Changing a nanobody against a cyanobacterial DUF4911 protein

The target is a DUF4911 domain-containing protein from Cyanophyceae: MAFWIKLTFDRALYIIDLDRIAAFYQTSTGRVAFSLSDESITIVVNQQKDPDTYRMILNYIEQTTGHRLEE

The starting nanobody, numbered sequentially along its chain: EVQLVESGGGLVQPGGSLRLSCAASGRTSSLYAMAWFRQAPGQEREFVAGIELSDDGTLYADSVRGRFTNSRDNSKNTLYLQMNSLRAEDTAVYYCAALGSSEINIIFSRRMMQYWGQGTLVTVSS

This is the structural model for those sequences.
């Protein structure tokens, strides 16, 4: 089953399937990031400004891998 | 608004190094992120490296991770891209880009970046 999240940027809505993300990684300062399929779009999620999306991604990673990333 | 001017491109042999500069001027206090994109002939612009201006957090495309480094000077108005271990596939016009909208999350994409420089050519050829 796909795992869809919504992400709003500049008043536009993006609906993203986390099951299609090849990798999640962190910036040099620890924020969670991921790229869409051709790396033409890279998204950085700010825990302080968008804690709900951040938690959804961390929970997804824990649910699928058994590991929980910490900030 | 914001003006971005790239410099530092040139011809270099494989394995060599170059440092690109992007000087930002205008309403730079409104910027949240800056990035480098590149465009090879016949290809679309692709993301290379980004930096969040709030905390200087950096990220890189897989193809350049470990070889390229983003940094800023003390004035915070100039972004550098140190390119090491250059390869023929790094040949492209390199563009500086910036994002100045009030965003909760940052999206590095060609279509979402608001400001662009004119580009500087990097040629890696033996």
């Amino acid at each position: 089953m796909a795992f869809w999240i919504k992400l709003t940027f500049d008043r536009a809505l993006y609906i993203i399937d986390l099951d299609r993300i090849a990798a999640f990684y962190q910036t040099s300062t620890g924020r969670v990031a991921f790229s869409l399929s051709d790396e033409s779009i890279t998204i950085v999620v700010n825990q302080q400004k968008d804690p709900d999306t951040y938690r959804m991604i961390l929970n997804y990673i824990e649910q699928t891998t058994g590991h929980r990333l910490e900030e | 608004e914001v003006q971005l001017v790239e410099s530092g491109g040139g011809l270099v042999q494989p394995g060599g190094s170059l440092r690109l500069s992007c000087a930002a001027s205008g309403r730079t206090s409104s910027l949240y992120a800056m990035a480098w994109f590149r465009q090879a002939p016949g290809q679309e612009r692709e993301f290379v490296a980004g930096i969040e201006l709030s905390d200087d957090g950096t990220l890189y495309a897989d193809s350049v991770r470990g070889r390229f480094t983003n940094s800023r000077d003390n004035s915070k108005n100039t972004l550098y891209l140190q390119m090491n271990s250059l390869r023929a596939e790094d040949t492209a016009v390199y563009y500086c880009a910036a994002l100045g909208s009030s965003e909760i999350n940052i999206i590095f994409s060609r279509r979402m970046m608001q400001y662009w420089g004119q580009g500087t050519l990097v040629t890696v050829s033996s």

All structures and effects are computed, not measured, and come from comparing predicted interfaces.

1. Q: The starting binder has no reliable placement, so its CDR3 residues Ile104 and Arg111 have no known partners. Would I104G/R111H tighten or loosen the predicted grip? A: Tighten it, and this mutant becomes the running best. The backbone of Gly104 hydrogen-bonds to target Asn46, while His111 makes no lasting contact. Glycine may let the loop settle, but the two changes cannot be separated.

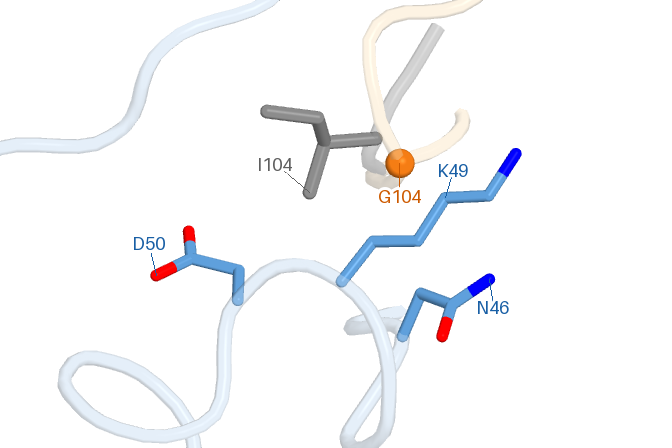
I104G near target Asn46, Lys49 and Asp50, with the old side chain gray, the new one orange and target residues blue. Only one of the repeated predictions is pictured each time, with dashes for its possible hydrogen bonds; the text goes by what most predictions agree on, which may be fewer bonds.

2. Q: Binder Ser109, in CDR3, rests against target Ile41. Is S109M expected to bind worse? A: Yes, worse. The binder can no longer be placed reliably, perhaps because methionine is too long for this spot.

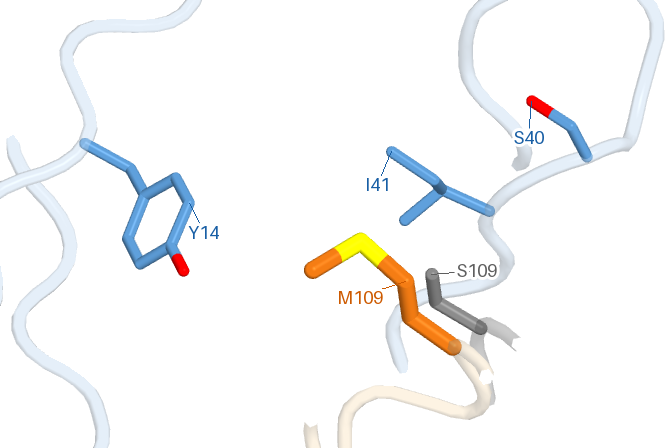
S109M beside target Tyr14, Ser40 and Ile41.

3. Q: In CDR3, the backbone of Gly104 bonds to target Asn46, and that of Ile106 pairs with the backbone of target Val44. Tighter or looser predicted binding after G104R/I106Y? A: Looser, with no trustworthy arrangement left. Either larger side chain could disturb these backbone hydrogen bonds.

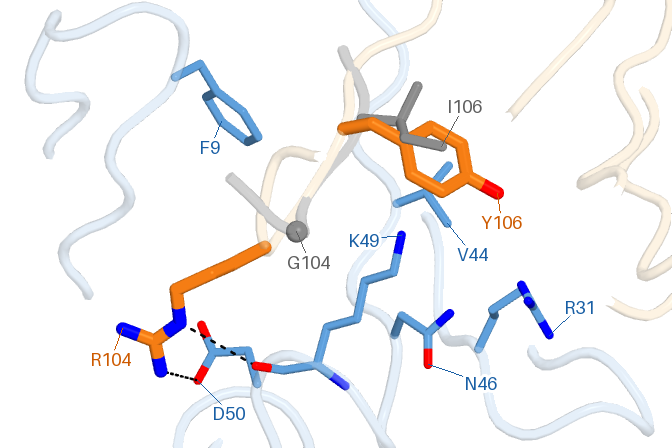
G104R/I106Y near target Phe9, Val44, Asn46 and Lys49.

4. Q: Binder Glu52, in CDR2, lies against target Arg31 and forms a salt bridge with it. Judge E52G: does predicted binding drop? A: Yes, it drops, and the docking becomes uncertain. Glycine offers the arginine no countercharge, which probably removes an anchor.

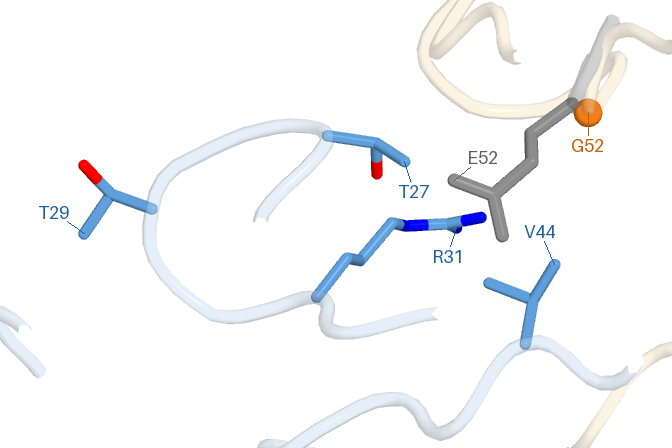
E52G near target Thr27, Thr29 and Arg31.

5. Q: Binder Glu52 pairs with target Arg31. CDR3's Phe108 touches target Thr42 and Val44 and shares a backbone hydrogen bond with Thr42. What does E52D/F108L do to the modelled strength of the complex? A: Nothing notable, so the running best stays. Asp52 keeps the salt bridge, and binder Ser54 and Asp55 also reach Arg31. Leu108 keeps Thr42 but misses Val44, and binder Asn105 loses a bond to the backbone of target Thr8. Gains and losses may cancel.

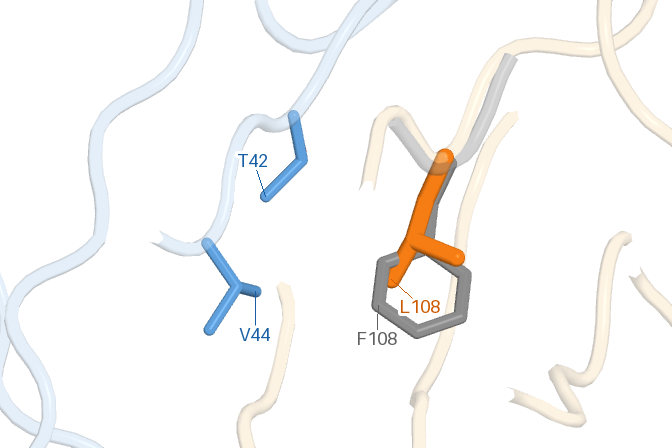
F108L beside target Thr42 and Val44.

6. Q: CDR3's Glu103 touches target Asp10 and Arg11, bonding to the latter's backbone, while binder Gly104 bonds to target Asn46. Does E103D/G104Y compromise predicted binding relative to the running best? A: Yes, and no dependable placement emerges. A shorter acid may fall short, or tyrosine may crowd the loop.

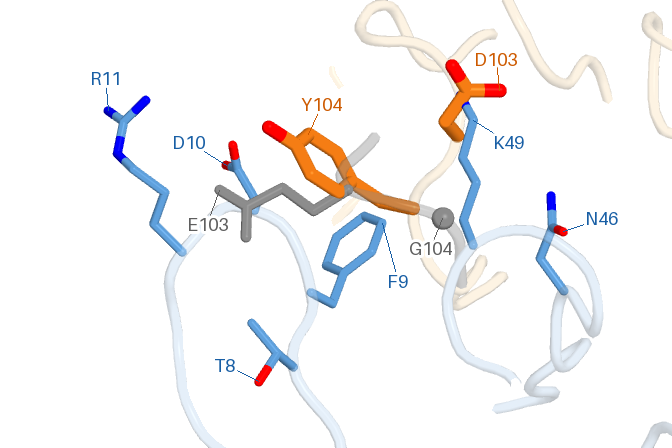
E103D/G104Y laid onto the earlier design's pose, near target Asp10, Arg11 and Asn46.

7. Q: CDR3's Ile107 nestles against target Phe9, Tyr14 and Ile43. Would I107K tighten or loosen the modelled grip? A: Loosen it, leaving the binding mode unresolved. Burying a charge in this hydrophobic patch is probably costly.

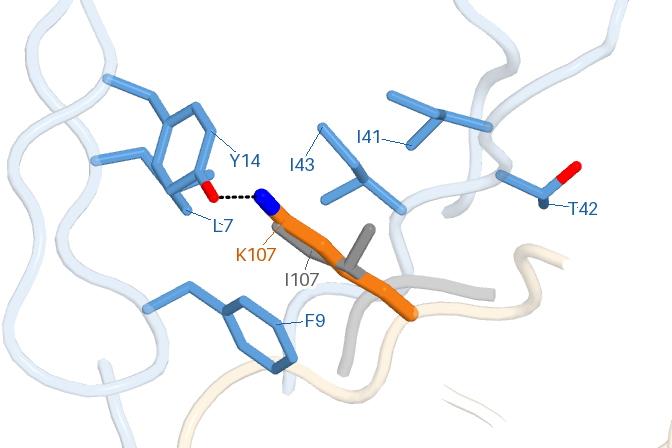
I107K among target Phe9, Tyr14, Ile41 and Ile43.

8. Q: Binder Glu52 still holds its salt bridge to target Arg31. Is E52D alone predicted to bind worse? A: No, better, and it is carried forward. The bridge survives, binder Ser54 hydrogen-bonds to Arg31 and binder Asp55 leans on it, though binder Ile107 loses touch with target Ile43. The shorter acid seems to draw CDR2 around the arginine. This also suggests that F108L offset the benefit in mutant 5.

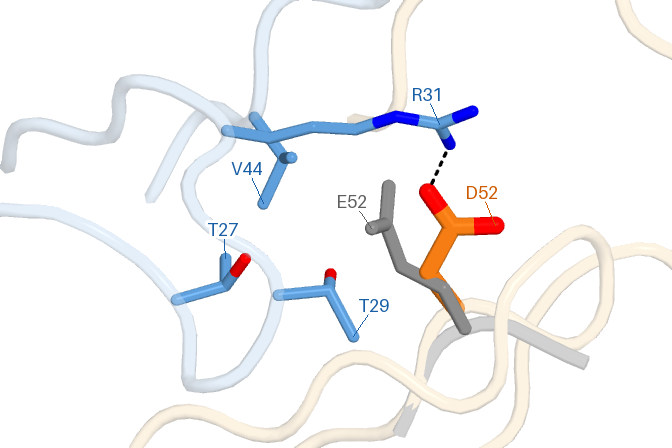
E52D near target Thr27, Thr29 and Arg31.

9. Q: CDR2's Asp55 sits against target Thr29 and Arg31, with a hydrogen bond to the first and a salt bridge to the second. Tighter or looser predicted binding after D55K? A: Much looser, and the binder finds no clear seat. Reversing the charge likely turns attraction to Arg31 into repulsion.

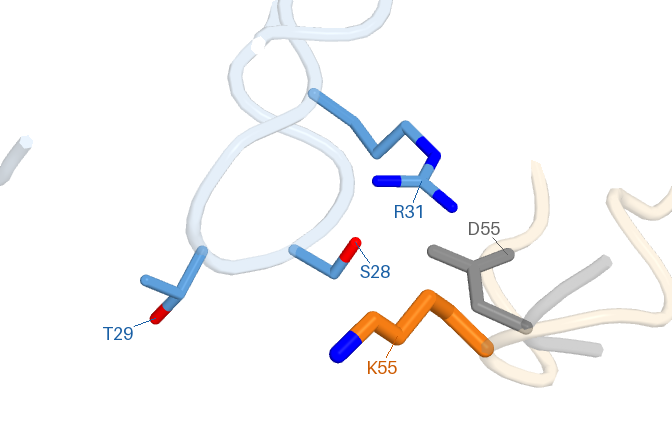
D55K near target Ser28, Thr29 and Arg31.

10. Q: CDR2's Gly57 only grazes target Thr27, Ser28 and Thr29. Judge G57K: does computed binding drop? A: Yes, sharply, with no credible docking. A positive charge may be unwelcome so near target Arg31.

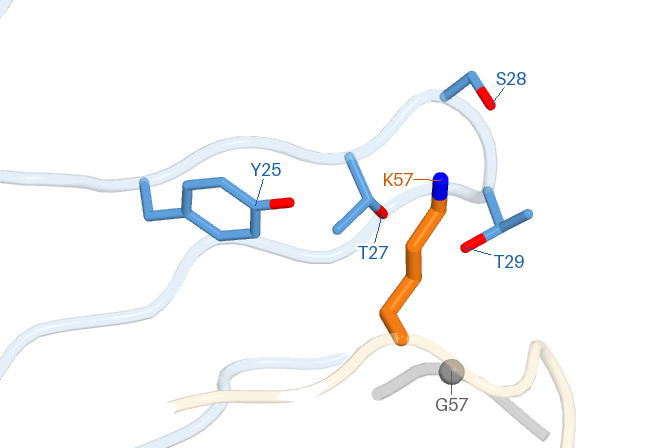
G57K near target Tyr25, Thr27, Ser28 and Thr29.

11. Q: Binder Ser109 now just brushes target Ser40 and Ile41. What does S109N do to the predicted strength of the complex? A: Nothing notable, and it is not kept. Asn109 rests on Ile41, while binder Phe108 loses target Val44. A compact polar residue apparently fits where methionine did not.

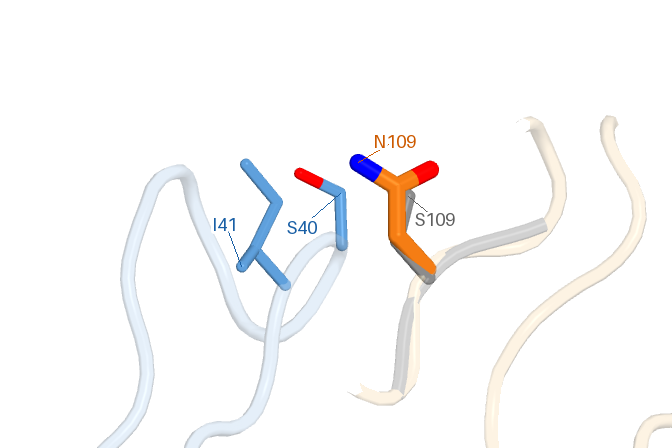
S109N beside target Ser40 and Ile41.

12. Q: Binder Gly57 skims target Thr27 to Thr29. Does G57L compromise predicted binding relative to the running best? A: No, it is an improvement, and is kept. Leu57 lies against target Tyr25, Thr27 and Arg31. Binder Leu59 gains target Ala33 and Thr42, and framework Phe47 also reaches Thr42. This packing seems to outweigh binder Thr58's lost hydrogen bonds to target Ser28, and suggests that lysine's problem was charge more than size.

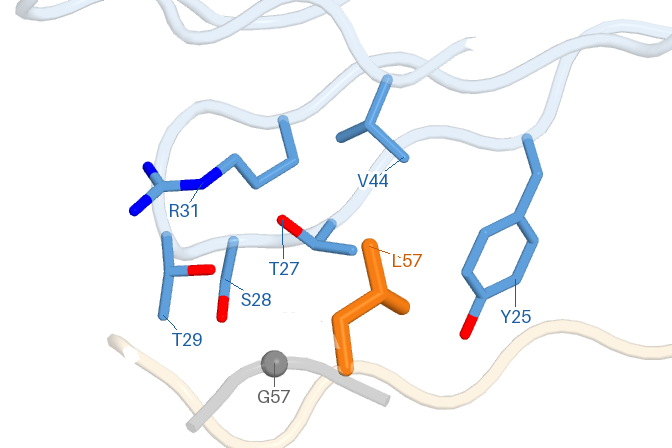
G57L against target Tyr25, Thr27 and Arg31.

13. Q: Binder Gly104 lightly touches target Asn46 and Lys49, while binder Ile106 meets target Val44 through both packing and a backbone bond. Would G104N/I106M tighten or loosen the predicted grip? A: Loosen it greatly, leaving the placement in doubt. Losing glycine's flexibility or isoleucine's strand-favoring branch could be responsible.

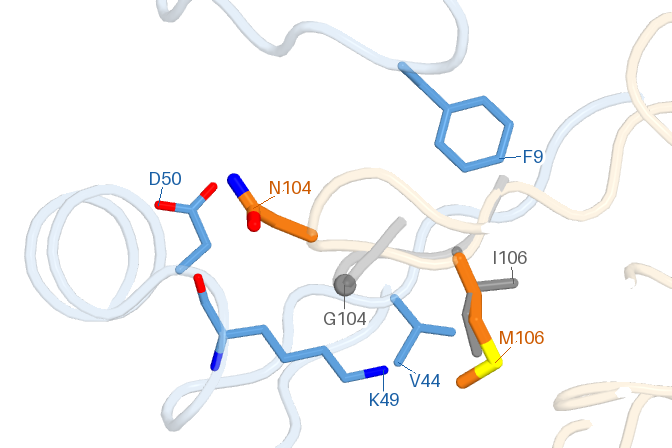
G104N/I106M near target Phe9, Val44, Lys49 and Asp50.

14. Q: Binder Glu103 now touches target Phe9 and Asp10, close to the latter's like charge. Is E103F expected to bind worse? A: Yes, far worse. Phe103 touches the same two residues without the repulsion, and binder Ile107 loses target Ile41. These contacts do not explain so large a fall.

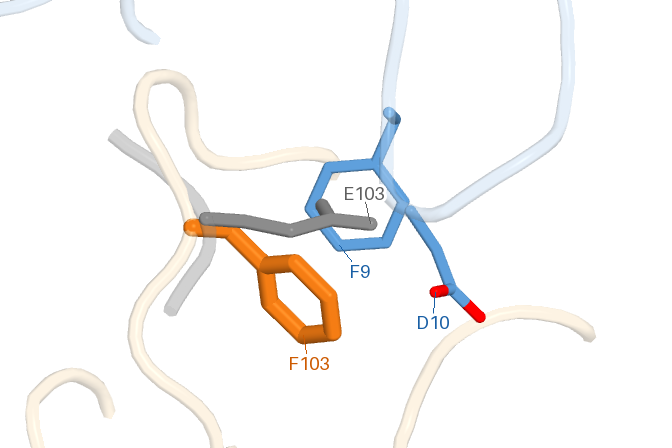
E103F beside target Phe9 and Asp10.

15. Q: CDR3's Met112 lies on target Phe9 and Ala12. Tighter or looser modelled binding after M112E? A: Tighter, giving a new running best. Glu112 hydrogen-bonds to the target backbone at Asp10, Arg11 and Ala12, bonds to Tyr14, and rests against Arg11 and Tyr14. The turn's backbone NH groups probably cradle the carboxylate, an interaction unavailable to methionine.

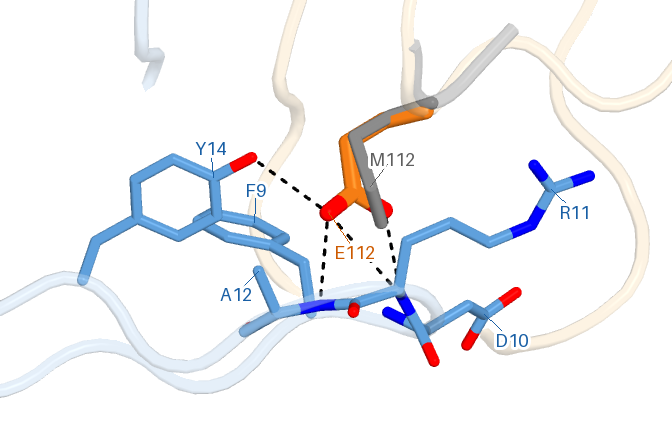
M112E at target Phe9, Asp10, Arg11, Ala12 and Tyr14.

16. Q: Binder Ile106 presses on target Val44, and their backbones are hydrogen-bonded. Judge I106K: does predicted binding drop? A: Yes, steeply. The backbone bond remains but the packing goes, suggesting that the branched hydrophobic side chain matters in its own right.

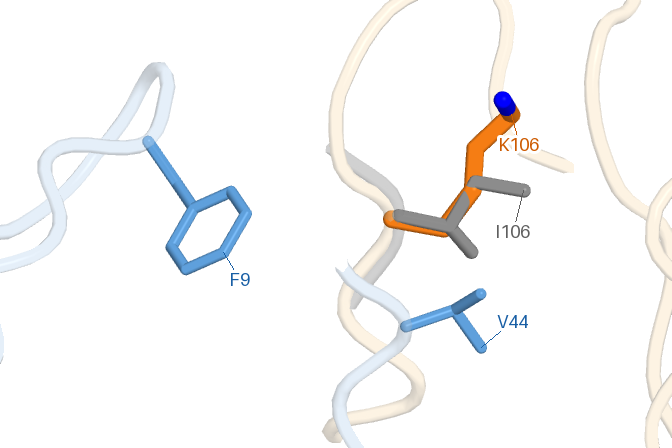
I106K near target Phe9 and Val44.

17. Q: Binder Asp55 holds target Thr29 and Arg31, and binder Ile107 contacts target Phe9, Tyr14, Ile41 and Ile43. What does D55R/I107Q do to the computed strength of the complex? A: Weakens it severely, and no convincing arrangement remains. A positive charge facing Arg31 and a polar group in the hydrophobic patch could each contribute.

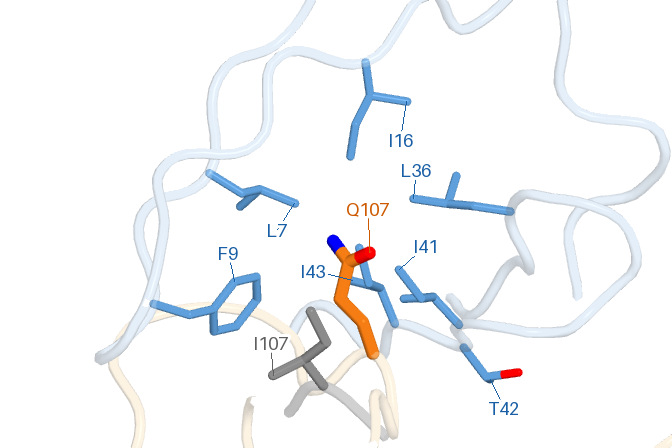
I107Q laid onto the earlier design's pose, among target Leu7, Phe9, Ile41 and Ile43.

18. Q: CDR3's Asn105 touches target Phe9, Val45 and Asp50, and hydrogen-bonds to Asp50 and the Asn46 backbone. Does N105E compromise predicted binding relative to the running best? A: Yes, heavily. Glu105 reaches target Leu7, Ile43 and Val44, but loses both bonds and brings a like charge close to Asp50, the likely cause. Binder Ile107 also loses target Tyr14 and Ile41, and new contacts with target Phe9 and Asp10 elsewhere in the loop do not compensate.

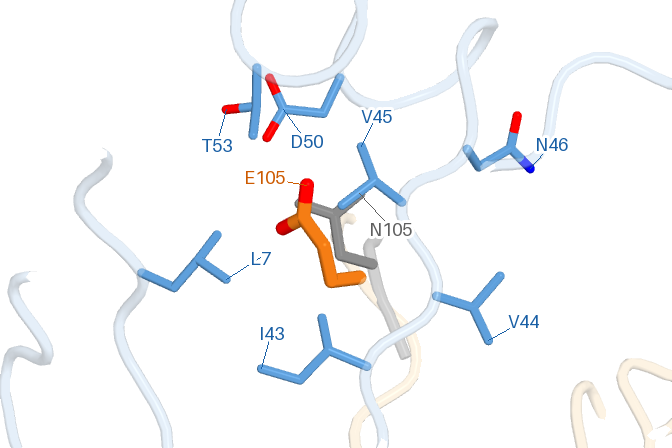
N105E near target Ile43, Val45, Asn46 and Asp50.

19. Q: CDR3's Ser101 hydrogen-bonds to target Asp10. Would S101N tighten or loosen the predicted grip? A: Neither, likely, and it is not kept. Asn101 has no persistent partner, and binder Asp55 loses its packing on target Arg31. The serine's bond appears dispensable.

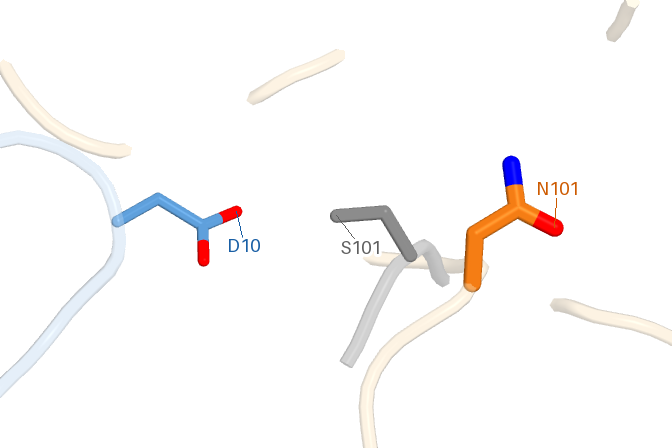
S101N near target Asp10.

The best design overall is mutant 15, which carries E52D/G57L/I104G/R111H/M112E. It has a confidently modelled interface and is predicted to bind far better than the start: EVQLVESGGGLVQPGGSLRLSCAASGRTSSLYAMAWFRQAPGQEREFVAGIDLSDDLTLYADSVRGRFTNSRDNSKNTLYLQMNSLRAEDTAVYYCAALGSSEGNIIFSRHEMQYWGQGTLVTVSS

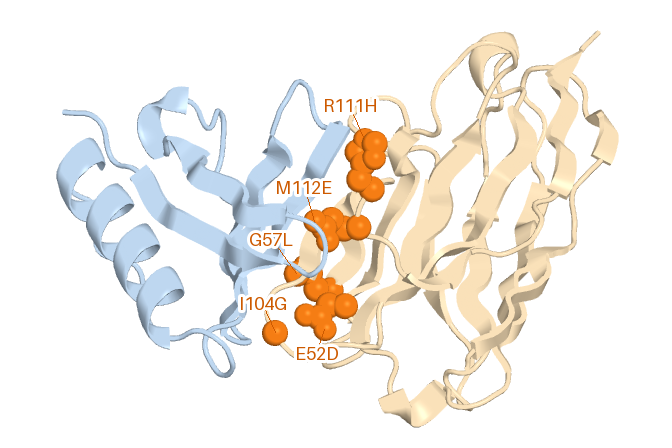
The final complex, with the target pale blue, the binder pale orange and side chains that differ from the start as orange spheres.

The predictions favor a CDR3 that pairs its backbone with the target's Thr42 to Val44 strand through binder Ile106 and Phe108. Both are best left as they are, along with Ile107 in the hydrophobic patch of target Phe9, Tyr14, Ile41 and Ile43. Nearby, the binder does best with a neutral hydrogen-bond donor at 105 for target Asp50, a compact polar residue at 109, and glutamate at 112 for the target's Asp10 to Ala12 turn. Glu103 and Gly104 are worth retaining, though glycine was never tested in isolation.

In CDR2, the predictions favor aspartates at 52 and 55 around target Arg31, supported by binder Ser54, and leucine at 57 against target Tyr25 and Thr27. They disfavor removing the acid at binder position 52, positive charges at 55, 57, 106 or 107, an acid at 105, phenylalanine at 103 and methionine at 109.